# Replacing residues in a minibinder for a fungal kinase-domain protein

The target is a fungal-type protein kinase domain-containing protein from Agaricales.

Target sequence: MPWPEGVVEQFEIVDLYTSEESEFYGPFNSLLADLFPSSEHYQVSPQAKRIDESLDFTFQYIVRRRLIPVFFLEIKTFRSLTLLSARGSADNEMRRSFREFASGTTPIPTLYGLSAFGPQFCVYVFQSDTRRIDPPAIARDLVVINDTAPADRWAYNLLEPTGEAKLREIVNAVKGMSAGL

Starting binder sequence: GLTRRQRRALARLSPADFWEIYAASMAEAKRRYRARGEEVPEGGIDYTEAQQEELFEVNLAFVRRYLA

Here is the predicted structure of the unmutated complex.
């Protein structure tokens, strides 16, 4: 099933090469509100997290059902996808977010997160029982030499049929796990 | 910049197609860096800020040709 026309329009209006990350915040808010409506007891909350001691921030949406975190999404500009250091930083921040969520009670067996550069995304999965995060970490001091690497990580575009299907699959899994909350 | 139609097409571009265009644009950017005698970074060292900006411009030019 296609995304609502209004959501698609919001993503298409954004200049993908914008340096302004905030231009993606509105489209993602609209998308998440459609996927996780308050009528089903979901809350979509924005949060800006300081990156260590830098002046830079990681922007995320946290989806909660009845106040329990069940999904999160971290947003970067699309143009940053072309930078090796930005892909490494995005991976580090996703893993930091999982550690923060996992430090508390984890009442669902699997926590999903998305790392998004504009409409392109990588799916991250945390298993509560093993505490494993997939995909595995990108080594901080080993920038992938391949200029397209790791292309297989950010392999989905949410506006393209395969990416749409993948995201809906994840949302259904999240809702299935959180239904008893 | 890009027209509204081009923005729509780019926004829907498959990741595989984007990475193919990016690989071509990176090869061109590196050719330019080498032609100017600039070091092409390897390993854990990023391109200079000036090199990164040129890569963005080259990538955009390649994207425009693809979308034309």
């Amino acid at each position: 099933m296609p995304w609502p026309e209004g959501v698609v329009e919001q993503f298409e209006i954004v200049d993908l090469y914008t340096s302004e990350e905030s231009e993606f915040y509105g489209p993602f808010n609209s998308l998440l509100a459609d996927l996780f409506p308050s009528s089903e007891h979901y809350q979509v909350s924005p949060q800006a997290k300081r990156i260590d001691e830098s002046l830079d921030f990681t922007f995320q949406y946290i989806v909660r059902r009845r106040l329990i975190p069940v999904f999160f999404l971290e947003i970067k500009t699309f143009r940053s996808l072309t930078l090796l250091s930005a892909r490494g930083s995005a991976d580090n921040e996703m893993r930091r977010s999982f550690r923060e969520f996992a430090s508390g009670t984890t009442p669902i067996p699997t926590l999903y997160g998305l790392s998004a550069f504009g409409p392109q995304f990588c799916v991250y999965v945390f298993q509560s029982d093993t505490r494993r995060i997939d995909p595995p970490a990108i080594a901080r001091d080993l920038v992938v030499i391949n200029d397209t690497a790791p292309a297989d990580r950010w392999a989905y575009n949410l506006l393209e049929p395969t990416g749409e299907a993948k995201l809906r699959e994840i949302v259904n899994a999240v809702k299935g796990m959180s239904a008893g909350l | 910049g890009l027209t509204r139609r081009q923005r729509r097409a780019l926004a829907r571009l498959s990741p595989a197609d984007f990475w193919e265009i990016y690989a071509a644009s990176m090869a061109e950017a590196k050719r330019r860096y080498r032609a100017r005698g600039e070091e092409v970074p390897e390993g854990g060292i990023d391109y200079t800020e000036a090199q990164q900006e040129e890569l963005f411009e080259v990538n955009l030019a390649f994207v425009r040709r693809y979308l034309a």

Every structure and binding outcome here comes from computation, and none from experiment.

## Step 1: alanine 11 to isoleucine

Ala11, in the binder's first helix, makes a backbone hydrogen bond to target Asn157. What does a larger, branched side chain do here?

Prediction: The variant outperforms the starting design in silico and becomes the parent, the design on which further replacements are made. Ile11 keeps the hydrogen bond and rests against target Phe11, Pro119 and Leu159, probably covering a hydrophobic patch that alanine is too short to reach.

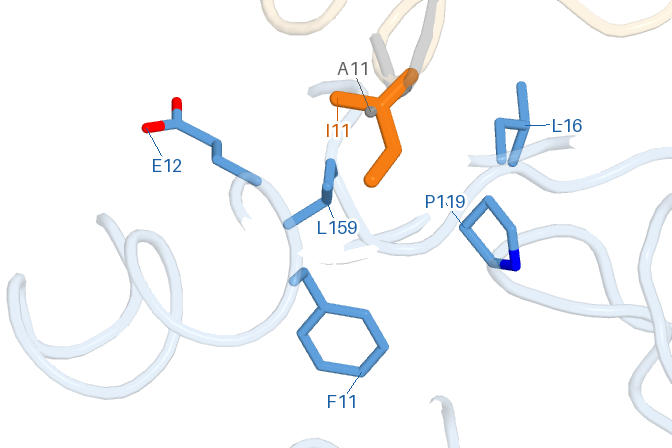
Alanine 11 to isoleucine, with the old side chain gray, the new one orange, and target Phe11, Glu12, Leu16, Pro119 and Leu159 blue. These views use one predicted model apiece and draw its polar contacts as dashes; the description keeps to bonds found in a majority of the models.

## Step 2: glycine 43 to glutamate

Gly43 lies in a binder loop and grazes target Ile145. Does a negative charge here matter?

Prediction: The variant ties with the parent, which stays. Glu43 also only grazes Ile145, so its charge probably has little to act on. Binder Met26 loses its packing against target Asp147 at no evident cost.

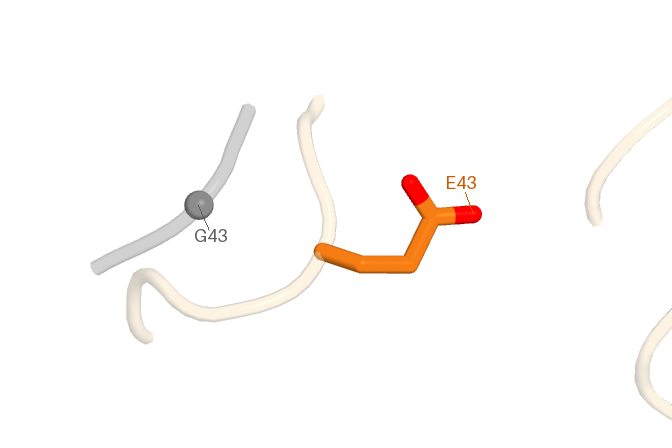
Glycine 43 to glutamate, with the old binder laid onto the new pose and no target residue close enough to draw.

## Step 3: proline 15 to glycine, tryptophan 19 to histidine, tyrosine 66 to lysine

In the binder's second helix, Pro15 sits against target Gln120, Ala155, Tyr156 and Asn157, and Trp19 against target Leu81, Thr82, Thr148 and Ala151. Tyr66, in the third helix, has no lasting target contact. What follows when all three change?

Prediction: This design underperforms the parent by a wide margin and is dropped. It cannot be placed reliably on the target, so there are no new contacts to read. Losing two well-packed side chains is a plausible cause, but the blame cannot be divided.

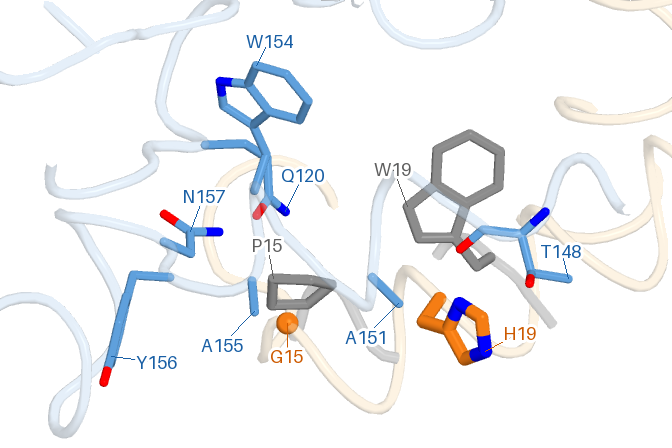
Tryptophan 19 to histidine and proline 15 to glycine, with target residues including Gln120, Thr148, Ala151 and Tyr156.

## Step 4: serine 14 to proline, proline 15 to glycine, glycine 43 to glutamate

Binder Ser14, in the loop just before Pro15, brushes target Glu160. What if proline moves one place earlier, away from target Gln120 and Ala155 to Asn157, while the peripheral Gly43 becomes glutamate?

Prediction: The combination underperforms, and the parent is kept. Pro14 leans on target Glu160, Gly15 forms a backbone-to-backbone hydrogen bond with target Ala155, and Glu43 finds no steady partner. Binder Trp19 gains hydrogen bonds to the target backbone at Ala151 and Trp154 but leaves Thr82. The gains may not repay the lost packing at position 15.

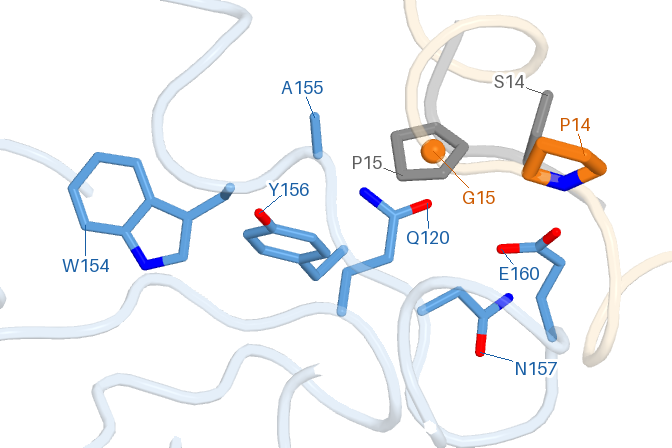
Proline 15 to glycine and serine 14 to proline, with target Gln120, Trp154 to Asn157, and Glu160.

## Step 5: arginine 8 to methionine, isoleucine 11 to alanine, aspartate 46 to glycine

In the binder's first helix, Arg8 forms a salt bridge with target Glu12, and Ile11 covers the hydrophobic patch. Binder Asp46, in a loop, hydrogen-bonds to target Leu84 and Ser85. How does this trio of replacements fare?

Prediction: It underperforms the parent in silico and is set aside. Met8 touches Glu12 without a salt bridge, Ala11 trades the patch for Glu12 while keeping its backbone bond, and Gly46 holds on to nothing. Any of these losses could contribute.

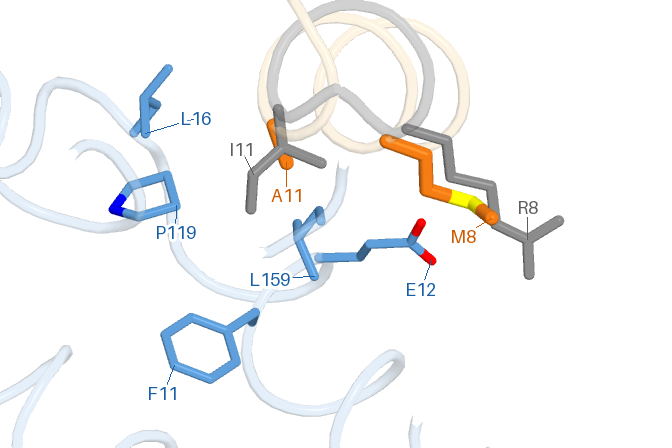
Isoleucine 11 to alanine and arginine 8 to methionine, with target Phe11, Glu12, Leu16, Pro119 and Leu159.

## Step 6: glutamate 53 to aspartate

Glu53, in the binder's third helix, forms a salt bridge with target Arg79. Does it matter if the same charge sits on a side chain one carbon shorter?

Prediction: Aspartate outperforms glutamate, giving a new parent. The salt bridge remains, binder Phe56 gains contact with target Thr82, and binder Phe18 shifts from Thr82 to target Tyr17. The shorter link may let these neighboring rings settle more favorably.

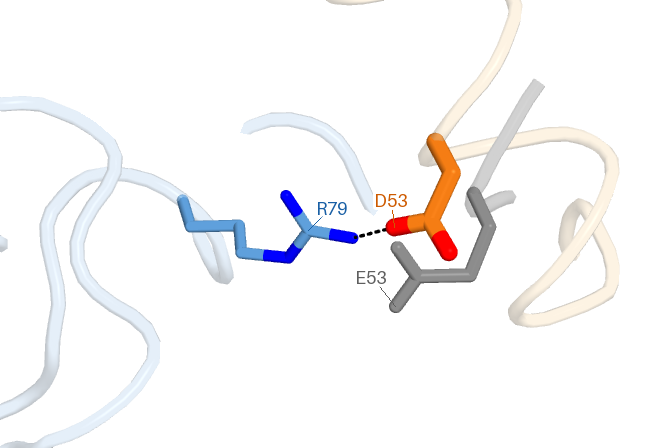
Glutamate 53 to aspartate, with target Arg79.

## Step 7: asparagine 59 to leucine

Asn59, also in the third helix, hydrogen-bonds to target Tyr17. A tyrosine offers both a polar hydroxyl and a greasy ring, so how does leucine do as its partner?

Prediction: Leucine underperforms, so Asn59 stays. Leu59 makes no stable contact, and binder Leu10 and Phe18 also lose their packing against Tyr17. The hydrogen bond may help hold that ring in place for them.

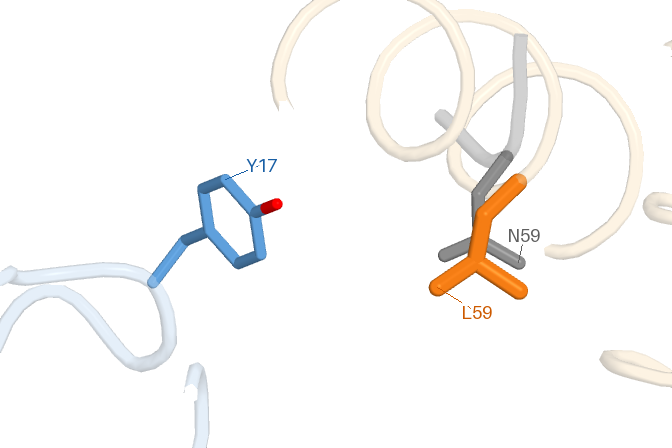
Asparagine 59 to leucine, with target Tyr17.

## Step 8: isoleucine 11 to methionine, arginine 12 to serine, aspartate 46 to serine

In this parent, Ile11 touches target Leu16 and Leu159. Binder Arg12 pairs with target Glu12 and hydrogen-bonds to the backbone of Leu159, while binder Asp46 engages the target loop from Leu83 to Ser85. What comes of one longer side chain and two serines?

Prediction: Together they underperform the parent and are not kept. Met11 reaches further, adding target Phe11, Val14, Phe24 and Pro119. However, Ser12 only skims the target, Ser46 lets go, and binder Asp53 loses its bridge to target Arg79. The polar losses may outweigh the added packing, though methionine's own effect is unknown.

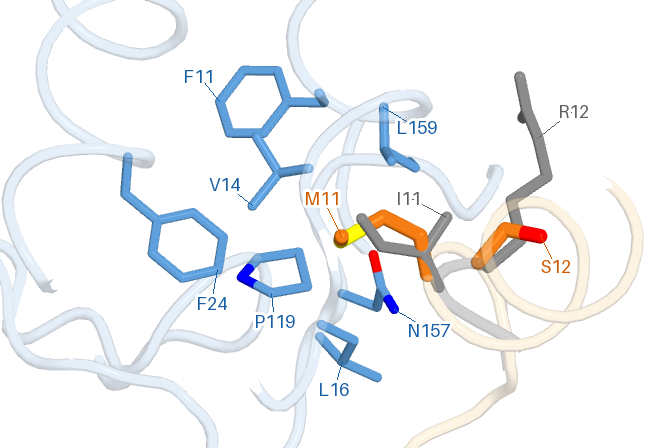
Isoleucine 11 to methionine and arginine 12 to serine, with target Phe11, Val14, Leu16, Phe24, Pro119, Asn157 and Leu159.

## Step 9: glutamate 42 to aspartate

Glu42 sits in a binder loop with no persistent target contact. What does shortening this acid do?

Prediction: The two designs perform about equally in silico, and the parent stands. Asp42 has no steady partner either, which probably explains why length matters so little here.

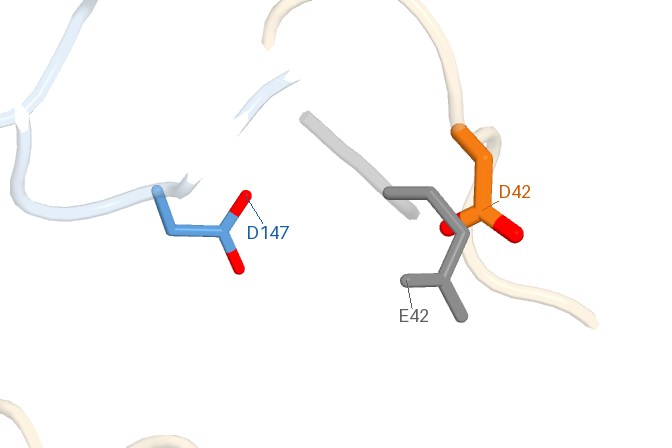
Glutamate 42 to aspartate, with target Asp147.

## Step 10: proline 15 to glycine

Binder Pro15 still nestles against target Gln120, Ala155, Tyr156 and Asn157. What happens when glycine here is the only replacement?

Prediction: The variant underperforms the parent severely and is discarded. Gly15 retains just a faint touch on Ala155. Proline's ring probably both fills this surface and stiffens the start of the second helix, and glycine can do neither.

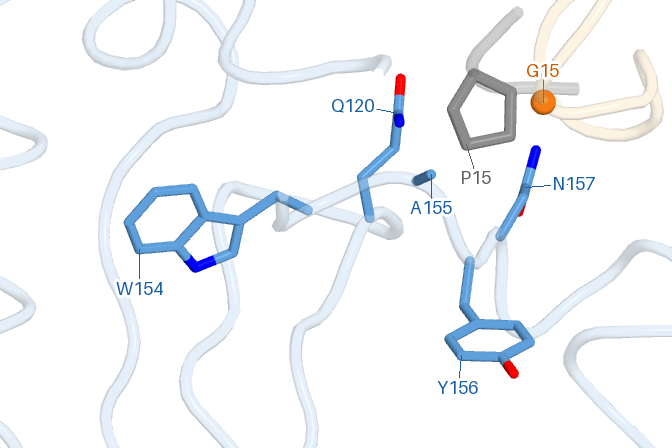
Proline 15 to glycine, with target Gln120, Trp154, Ala155, Tyr156 and Asn157.

## Step 11: proline 15 to glycine, glycine 43 to glutamate, asparagine 59 to leucine

The parent's Pro15 has those same partners, its Gly43 lightly touches target Leu84, Val144 and Asp147, and its Asn59 bonds to target Tyr17. Do these replacements behave differently in company?

Prediction: By a large margin, the combination underperforms the parent, which remains. Gly15 hardly meets target Ala155, and neither Glu43 nor Leu59 keeps a steady contact. The single replacements suggest that glycine 15 does most of the harm.

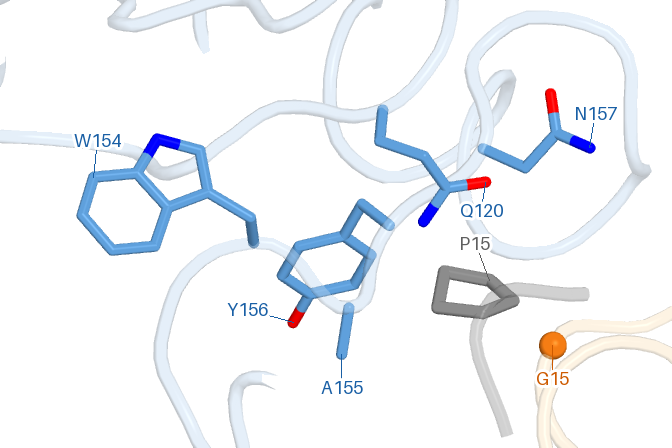
Proline 15 to glycine in the combined variant, with target Gln120 and Trp154 to Asn157.

## Step 12: arginine 8 to methionine

Binder Arg8 both lies against target Glu12 and pairs with its charge. How does a long but neutral side chain compare?

Prediction: Methionine underperforms arginine in silico, so the parent is unchanged. Met8 still lies against Glu12 and no other contact shifts, which points to the missing salt bridge as the cause.

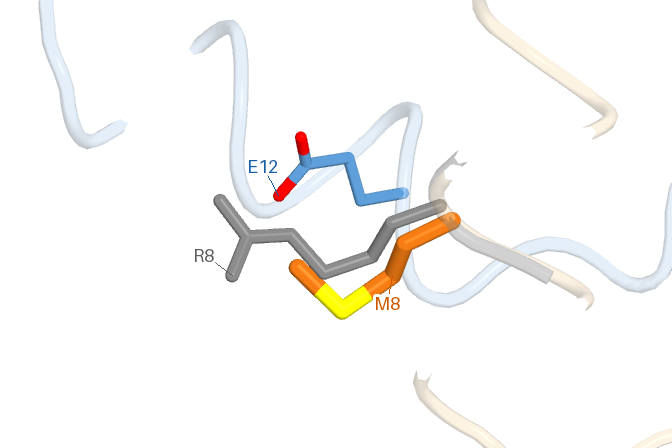
Arginine 8 to methionine, with target Glu12.

## Step 13: glycine 44 to serine

Gly44, in a binder loop, makes glancing contact with target Leu84, Leu142 and Val144. What does a small polar side chain change?

Prediction: The variant comes out roughly level with the parent and is not adopted. Ser44 merely brushes Leu84 and Leu142. Elsewhere, binder Arg7 gains a hydrogen bond to the backbone of target Ile13 while binder Leu60 leaves target Tyr17, changes that may offset each other.

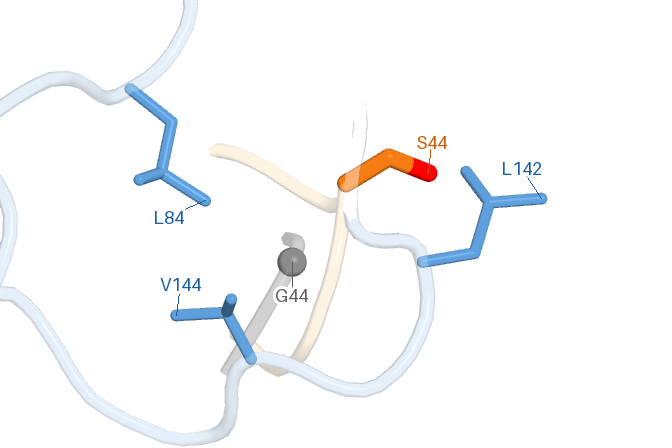
Glycine 44 to serine, with target Leu84, Leu142 and Val144.

## Step 14: tyrosine 47 to leucine, leucine 60 to aspartate, alanine 61 to glutamate

Tyr47, in a binder loop, hydrogen-bonds to target Asp147. In the third helix, Leu60 rests on target Tyr17, and Ala61 has no regular partner. How does the design respond to changing all three?

Prediction: It outperforms the parent in silico and takes its place. Asp60 hydrogen-bonds to Tyr17, Leu47 gives up Asp147 and just grazes target Leu83, and Glu61 stays unengaged. Binder Trp19 gains contact with target Phe78 and a hydrogen bond to target Gln120, while binder Phe18 leaves Tyr17. Another polar partner for Tyr17 may help, but no single replacement can be credited.

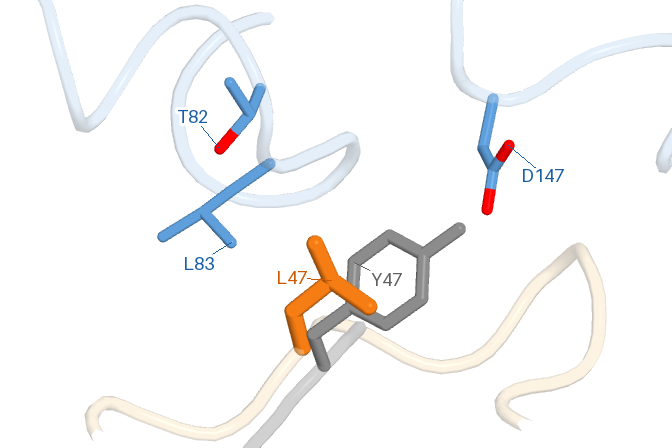
Tyrosine 47 to leucine, with target Thr82, Leu83 and Asp147.

## Step 15: methionine 26 to valine

Met26, in the binder's second helix, now scarcely reaches target Asp147. How does a shorter, branched side chain fare?

Prediction: Valine underperforms methionine and is not retained. Val26 meets target Thr148, and binder Ile11 and Phe18 regain target Pro119 and Tyr17 respectively, so the contacts do not explain the result. Valine's lower preference for helices is one possibility.

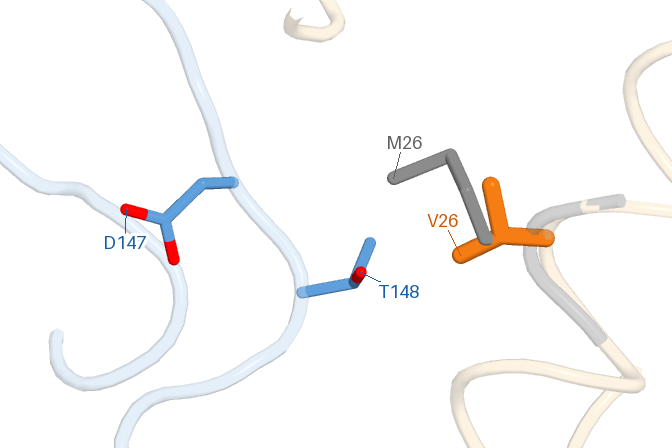
Methionine 26 to valine, with target Asp147 and Thr148.

## The final design and what the target wants

The best design is the one from step 14, which far outperforms the start in silico. It carries alanine 11 to isoleucine, tyrosine 47 to leucine, glutamate 53 to aspartate, leucine 60 to aspartate and alanine 61 to glutamate.

Final binder sequence: GLTRRQRRALIRLSPADFWEIYAASMAEAKRRYRARGEEVPEGGIDLTEAQQDELFEVNDEFVRRYLA

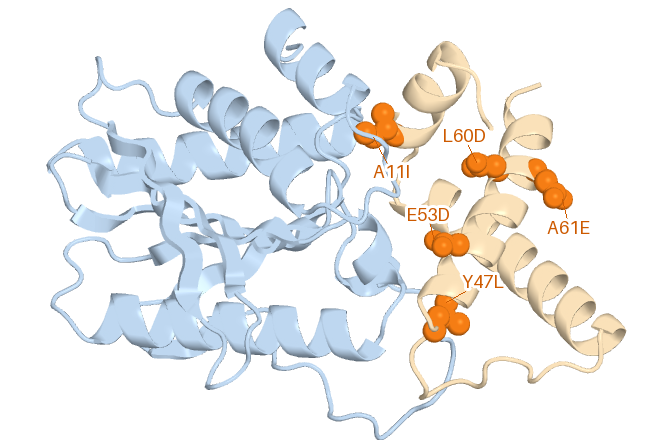
The whole final complex, with the target pale blue, the binder pale orange and side chains that differ from the start as orange spheres.

The clearest predicted preferences come from single replacements. They favor proline at binder position 15, against target Gln120 and Ala155 to Asn157, and hydrophobic isoleucine at 11, near target Leu16 and Leu159. They also favor arginine at 8 for target Glu12, the shorter acid at 53 for target Arg79, and hydrogen-bonding asparagine at 59 for target Tyr17.

Support is less direct for binder residues changed only in groups: Arg12 paired with target Glu12, bulky Trp19 among target Phe78, Leu81 and Ala151, Asp46 bonded to target Leu84 and Ser85, and Asp60 bonded to target Tyr17. Binder loop positions 42 to 44 seem indifferent to the replacements tried.

For predicted binding, the things to avoid are glycine at 15, methionine in place of the charge at 8, leucine in place of the hydrogen bond at 59, and valine at 26.